The target is the 3'(2'),5'-bisphosphate nucleotidase CysQ from Rhodobacterales.

Target sequence: MQDLDTIKKAAIEASKIALSYSDKNFKTWDKDAGAGPVTEVDIEIDNFLRTFLLKCEPDYGWLSEETEDNTARLGKSKVFIVDPIDGTRSFIAGDKTWAHSIAVAEKGKPIAAVVYLPRMDLLYTAEIGNGAFLNGEKITVSEVCDLMDAKILAKNRCLKKRIGKMDSQTF

Starting minibinder sequence: SRSLVEELFEILRENPDDPEKAKREMEEKIEEHYKRGGDSREWRIAVKIFVLVEAGILRVRRRR

The two are predicted to dock like this:
Amino acid sequence: MQDLDTIKKAAIEASKIALSYSDKNFKTWDKDAGAGPVTEVDIEIDNFLRTFLLKCEPDYGWLSEETEDNTARLGKSKVFIVDPIDGTRSFIAGDKTWAHSIAVAEKGKPIAAVVYLPRMDLLYTAEIGNGAFLNGEKITVSEVCDLMDAKILAKNRCLKKRIGKMDSQTF
Amino acid sequence: SRSLVEELFEILRENPDDPEKAKREMEEKIEEHYKRGGDSREWRIAVKIFVLVEAGILRVRRRR
């Protein structure tokens, strides 16, 4: 319960940083091969989220898209899992389909999560034992698609190469 | 050997009519990977995929 409130608040605050940038006035570069692009906005939000979340829960581990992993998290029962801007290509292009993604896992099991698309005003939340919500209204999964249509905002280049001709909705 | 991400998509593809079973199996694979000390980048991406599926943002179309 508190974990969801914490990560939801963090995602909303992260959006204020992202939305303060306009007209692509930020540095962009390519990460290591196959990792895709990153911007200084990704890094700024990652730093903010690390500070904000670990201030709330100093004993949690930290694992993010933009921070090097270390083994200190392995001694922690709970871990924050963060992607400061999921869909960085969309963000760079000025499109609306990008998100702040924050989750908490306990002993390897996801127990709370938020995906916030601020340009679309879509706040997805989920927590163990309580289901999933969109803007506070409970939702259920109504369909499952095959692997060819499943693209993710994360860097899954192996699967993209194998399914090459996707025409589906992707983040 | 098959990556954790590939395992999750196989679970989704194999359970087109039982989303609760798919979610339970995905959770089990994610937890097992973590507990055996598997690659942390793969685990982080797998958690994100699970969250996106749970939220209905990432969908695998039913075959016709």

All structures and binding effects here are computed rather than measured, and they may be mistaken.

The first design makes the substitution W43->Q in the binder's third helix, where the tryptophan rests against target L63, I81, A105 and G108. In complex with the target, this is predicted to be a strongly affinity-reducing change. The variant has no reliable bound arrangement. A small, polar amide is probably a poor replacement for a broad ring on this nonpolar patch.

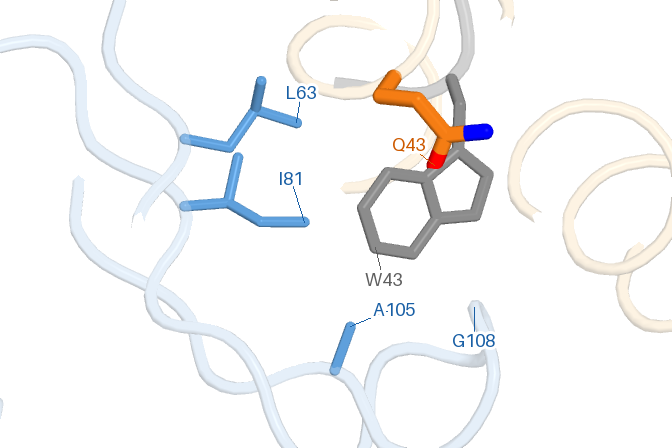
Binder W43->Q, with the old side chain in gray, the new one in orange, and target L63, I81, A105 and G108 in blue. Only one of the repeated predictions is pictured each time, with dashes for its possible hydrogen bonds; some don't hold up in repeat predictions, and the text doesn't count them.

The starting sequence remains the baseline, the best design so far. V60->F alters a binder loop residue that grazes target L147 and A150. The variant is predicted to bind about as favorably as the baseline and is not kept. The phenylalanine finds no lasting partner, so its extra surface apparently goes unused.

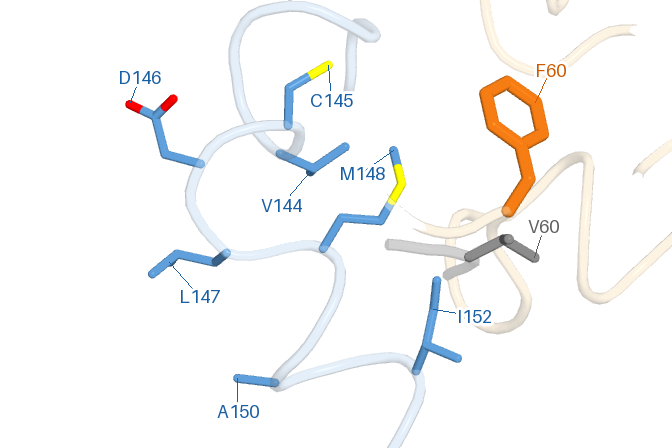
Binder V60->F near target L147, M148 and A150.

The next design combines R44->N and R61->E. Binder R44, in the third helix, lies against target L63, S64 and I81 and forms a salt bridge with E65, while loop residue R61 touches target D149 and pairs with D167. This binder is a far weaker predicted hit than the baseline and cannot be placed with confidence. Losing positive charge beside acidic residues is a plausible cause, though the two effects cannot be separated.

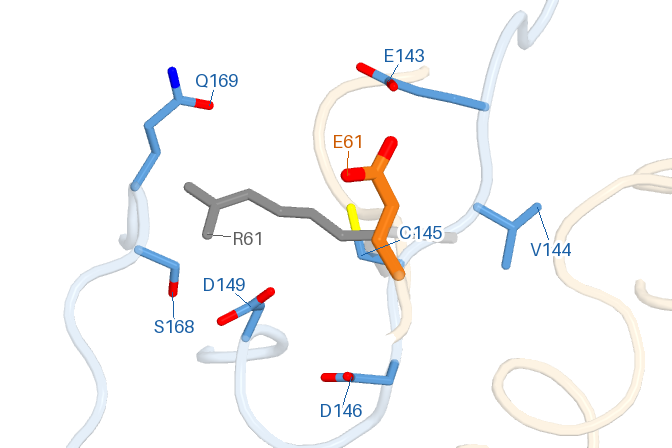
Binder R61->E, overlaid on the baseline pose, near target D146 and D149.

E6->T shortens a glutamate in the binder's first helix that only brushes target R162. The change is computed to be roughly affinity-neutral, and the baseline stands. Threonine makes no persistent contact, which suggests that the glancing encounter of opposite charges contributes little.

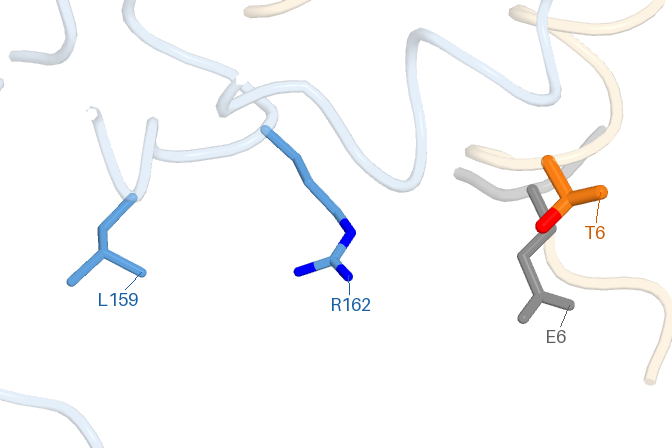
Binder E6->T near target L159 and R162.

F50->Q and R59->L come together. Binder F50, in the third helix, sits on target P110, and loop residue R59 skims target E143, C145, A150 and Q169. The modelled variant binds less favorably than the baseline. Q50 still meets target P110 and L59 reaches target V141 and V144, but the binder shifts and its I30 leaves P110. Poorer nonpolar cover of the proline may outweigh the new loop contacts.

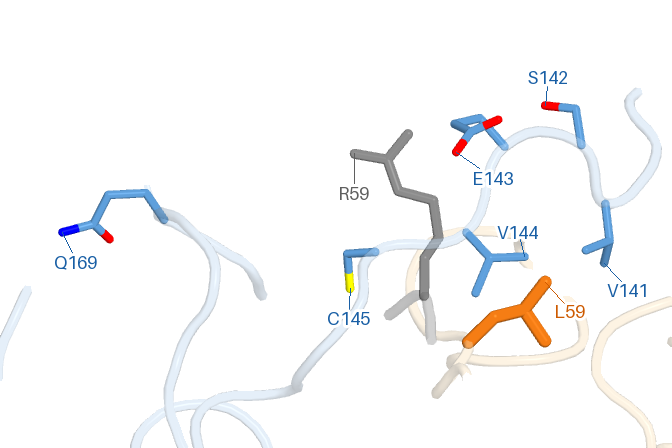
Binder R59->L near target V141, E143 and V144.

Another design carries V47->F, A55->Y and L58->Y. In the binder's third helix, V47 touches target P110 and A55 touches target Y124, while loop residue L58 has no regular partner. The result is a much weaker predicted hit than the baseline, with no dependable pose. Three larger side chains may crowd the interface, but none can be singled out.

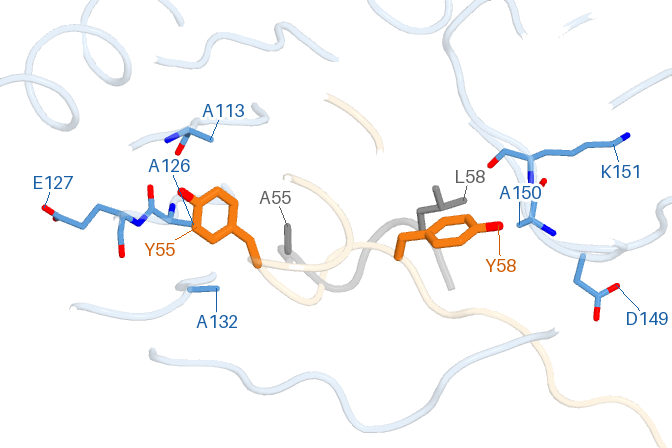
Binder A55->Y and L58->Y, overlaid on the baseline pose, near target A113, A126 and A150.

F9->W enlarges a ring in the binder's first helix that rests on target L159. This is predicted to be an affinity-enhancing change, and it enters the baseline. The binder repositions, with W9 against target I163 and M166. The larger indole probably spans these nonpolar side chains more readily than a phenyl ring can.

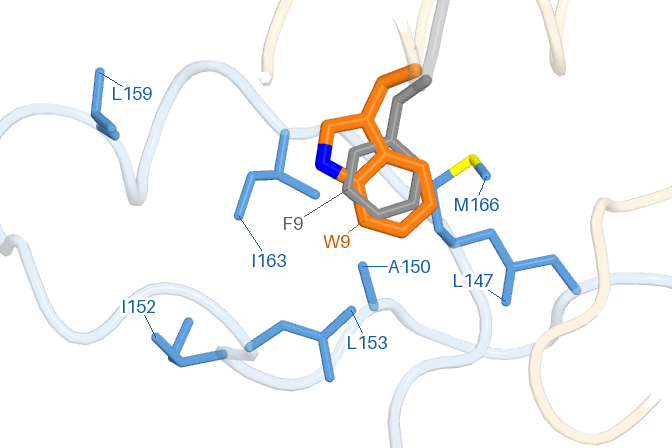
Binder F9->W near target L159, I163 and M166.

W43->F and V51->S both alter the binder's third helix, where W43 covers target L63, I81, A105 and G108, and V51 meets target A113. The variant is predicted to bind more favorably than the baseline, and both substitutions are carried forward. F43 retains target L63, I81 and G108, S51 only grazes target A103 and A113, and binder E54 gains contact with target A126. A smaller aromatic ring appears sufficient at position 43, although the gain cannot be assigned to either substitution.

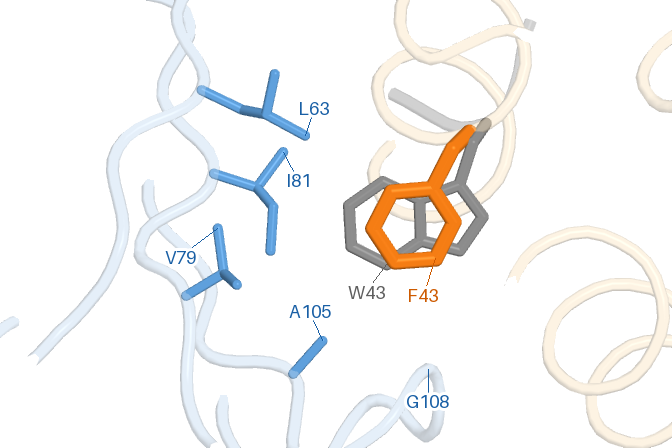
Binder W43->F near target L63, I81, A105 and G108.

A55->Q lengthens a residue at the end of the binder's third helix, where alanine touches target Y124. This binder is a stronger predicted hit and becomes the baseline. Glutamine lies along target V115, Y124 and T125 and forms a hydrogen bond to the backbone of A113. Its flexible chain likely fills space that a methyl group cannot reach.

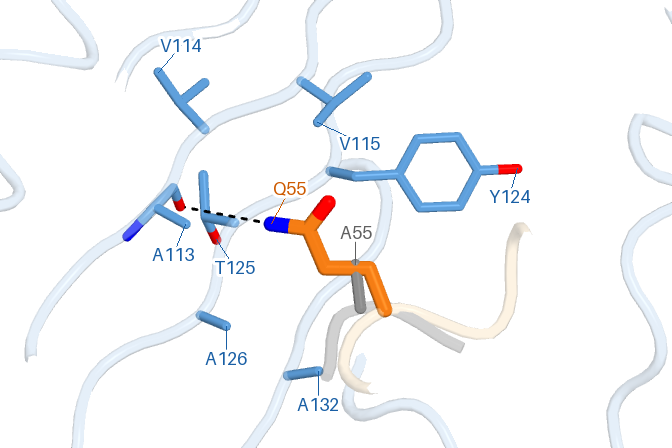
Binder A55->Q near target A113, V115, Y124 and T125.

I57->D and R61->N change the binder loop after that helix. I57 lies on target V115 and Y124, while R61 now pairs with target D149 and touches D167. Together they are computed to be a strongly affinity-reducing change, and no trustworthy complex emerges. Placing a carboxylate on a nonpolar surface and removing a salt bridge could both be costly.

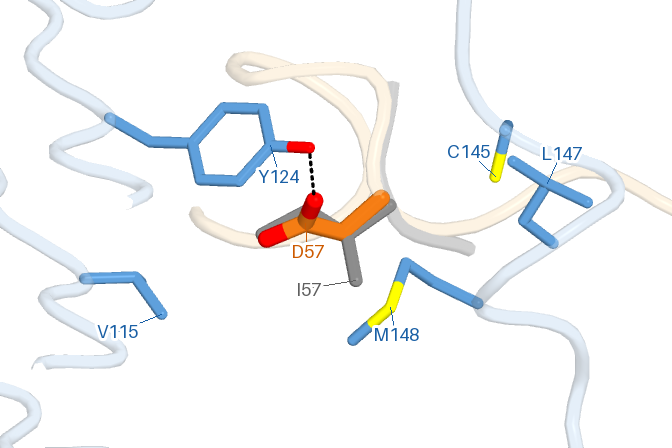
Binder I57->D near target V115, Y124 and M148.

R13->Y replaces an arginine in the binder's first helix that lightly touches target I163. The modelled variant binds about as favorably as the baseline and is set aside. In a shifted pose, Y13 meets target M166, and binder L52 and L58 also find partners. However, binder E6, W9 and R61 lose contact with target R162, I163 and D167, respectively, so gains and losses may cancel.

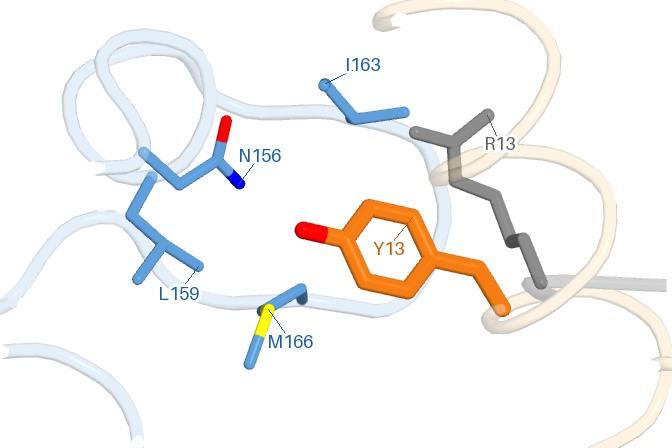
Binder R13->Y near target I163 and M166.

F43->L exchanges the binder ring lying on target L63, I81, A105 and G108 for a branched side chain. This is a far weaker predicted hit than the baseline. The binder moves, and its leucine reaches only target L63. Nonpolar character alone seems insufficient here, probably because the patch needs the breadth of a ring.

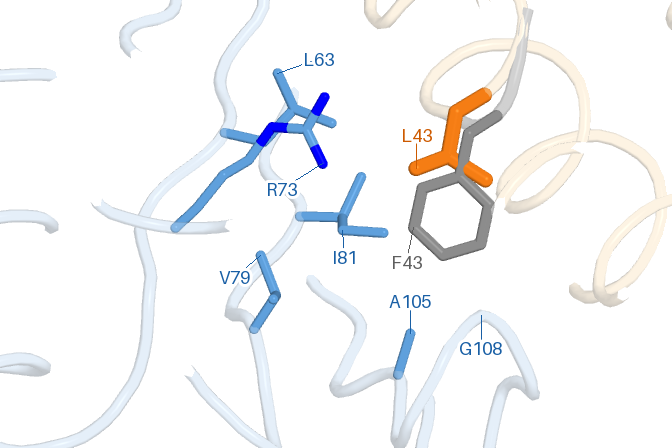
Binder F43->L near target L63, I81, A105 and G108.

The next design joins Q55->Y, G56->I and R61->H. Binder Q55 contacts target A113, V115, Y124 and T125, loop residue G56 has no regular partner, and R61 pairs with target D149. The combination is predicted to be strongly affinity-reducing, and its placement is uncertain. A rigid ring at 55, a stiffer loop at 56 or the loss of the salt bridge could each be responsible.

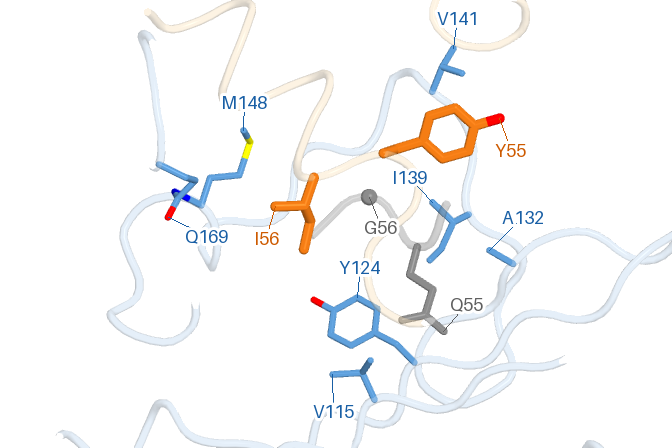
Binder Q55->Y and G56->I, overlaid on the baseline pose, near target V115, Y124 and M148.

I57->T alters only the binder loop residue resting on target V115 and Y124. The modelled variant binds much less favorably than the baseline. Threonine keeps target Y124 but loses V115, and binder E31 and R61 also give up contacts. Both side chains branch at the same carbon, so the likely causes are threonine's smaller size and polar hydroxyl.

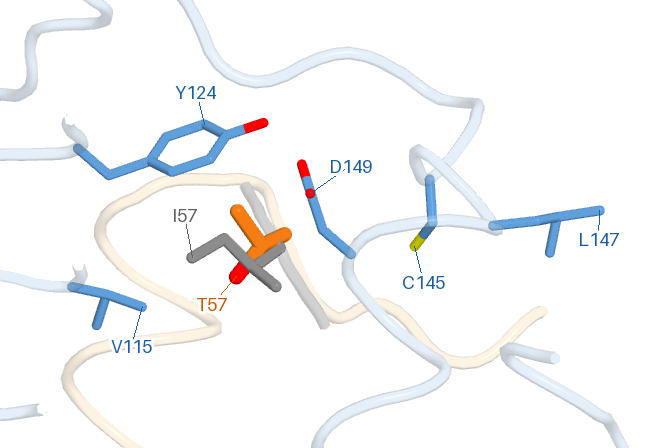
Binder I57->T near target V115 and Y124.

Y34->D and R59->F affect separate parts of the binder. Y34, in the second helix, lies against target K107 and G108, and loop residue R59 now touches target M148. This binder is a far weaker predicted hit than the baseline and has no reliable pose. Removing the tyrosine's broad surface may be costly, though the new ring in the loop could also contribute.

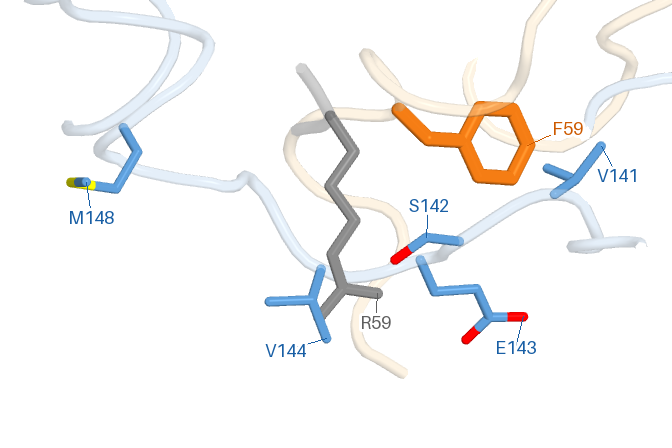
Binder R59->F near target V141, V144 and M148.

R13->M, E27->Q and R59->W are made together. Binder R13 grazes target I163, E27 in the second helix brushes target K109, and R59 rests on target M148. The change is computed to be affinity-reducing. As the binder shifts, Q27 gains contact with target K109 and a hydrogen bond to the backbone of P110, but M13 finds no lasting partner, W59 only skims target C145, and binder V60 leaves target M166. The losses along the loop may outweigh the new bond.

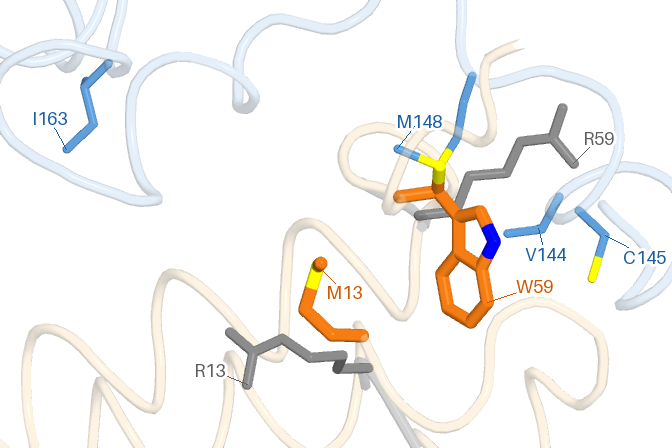
Binder R59->W and R13->M near target C145, M148 and I163.

Another design combines R13->Y, E42->Q and Q55->M. Binder R13 lightly touches target I163, E42 in the third helix has no regular partner, and Q55 lies on target V115, Y124 and T125 while bonding to the A113 backbone. The variant is predicted to bind more favorably than the baseline, and all three substitutions are kept. In a shifted pose, M55 spans target A113, V114, V115, Y124, T125 and A126, Y13 meets target M166, and Q42 remains unengaged. Binder L52 gains a contact, while E6, W9 and E31 each lose one. Since R13->Y alone makes little difference, methionine's wider nonpolar contact is a plausible explanation, but no design isolates it.

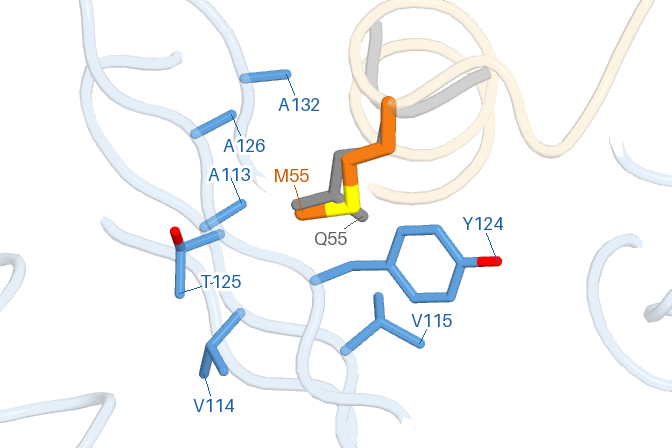
Binder Q55->M near target A113, V114, V115, Y124, T125 and A126.

R59->K keeps the positive charge of a binder loop residue that now rests on target V144. This binder is a predicted hit comparable to the baseline and is not adopted. Lysine retains V144, and in an altered pose binder E31 pairs with target K109 while L52 leaves target L153. Either long, basic side chain appears to serve here.

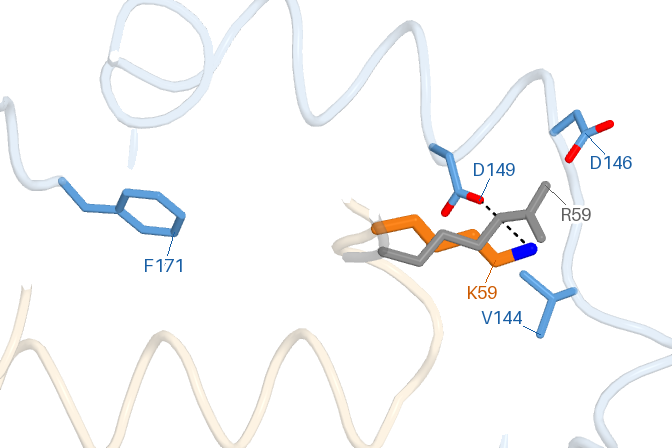
Binder R59->K near target V144, D146 and D149.

F43->Y and K48->P both lie in the binder's third helix. F43 covers target L63, I81, A105 and G108, while K48 forms salt bridges with target D83 and D86 and a hydrogen bond to the backbone of L153. The pair is predicted to be strongly affinity-reducing, with no dependable bound arrangement. Proline removes the charge and probably distorts the helix, although the added hydroxyl at 43 may also be unfavorable.

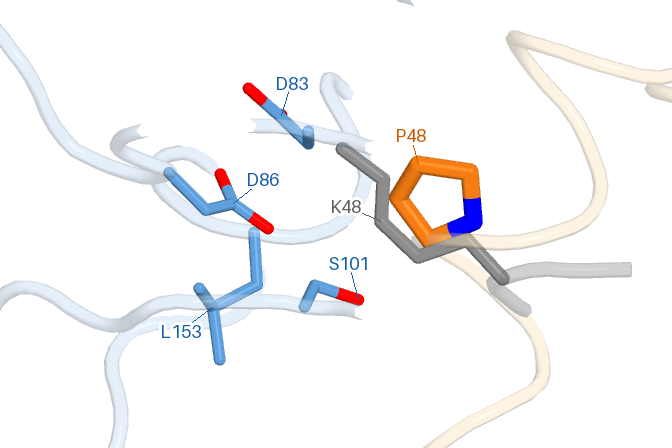
Binder K48->P, overlaid on the baseline pose, near target D83, D86 and L153.

The best design overall carries F9->W, R13->Y, E42->Q, W43->F, V51->S and A55->M. It is predicted to bind far more favorably than the starting design, and its interface is modelled with confidence.

Final sequence: SRSLVEELWEILYENPDDPEKAKREMEEKIEEHYKRGGDSRQFRIAVKIFSLVEMGILRVRRRR

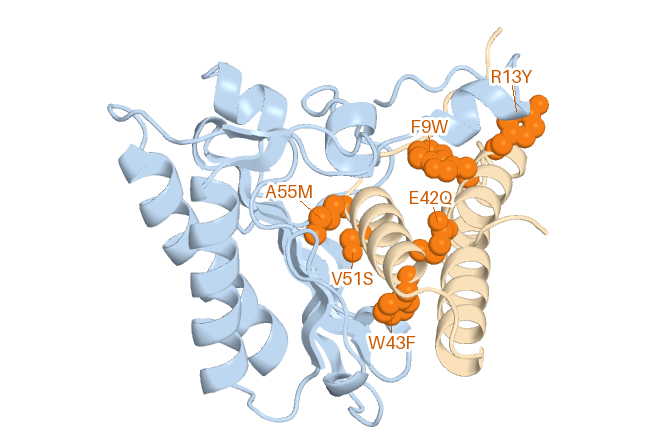
The whole final complex, with the target in pale blue, the binder in pale orange, and side chains that differ from the start as orange spheres.

The predictions favor an interface built on the binder's third helix and the loop after it. Position 43 prefers an aromatic ring over target L63, I81, A105 and G108, where glutamine and leucine both fare poorly. Position 55 suits a long, flexible side chain such as methionine or glutamine along target A113 to V115 and Y124 to A126, and position 57 favors the nonpolar bulk of isoleucine on target V115 and Y124. In the first helix, tryptophan is preferred to phenylalanine at position 9, where it ends up against target A154 and L159.

With less certainty, because the evidence comes from combined substitutions, the predictions favor keeping binder R44 opposite target E65, K48 opposite target D83 and D86, and R61 near the target's aspartates. The same holds for binder Y34 on target K107 and G108, V47 and F50 on target P110, and a basic residue at 59. They argue against small polar groups on the nonpolar patches, proline within the third helix, and combinations that bring tyrosine to 55 or a bulky nonpolar side chain to 59.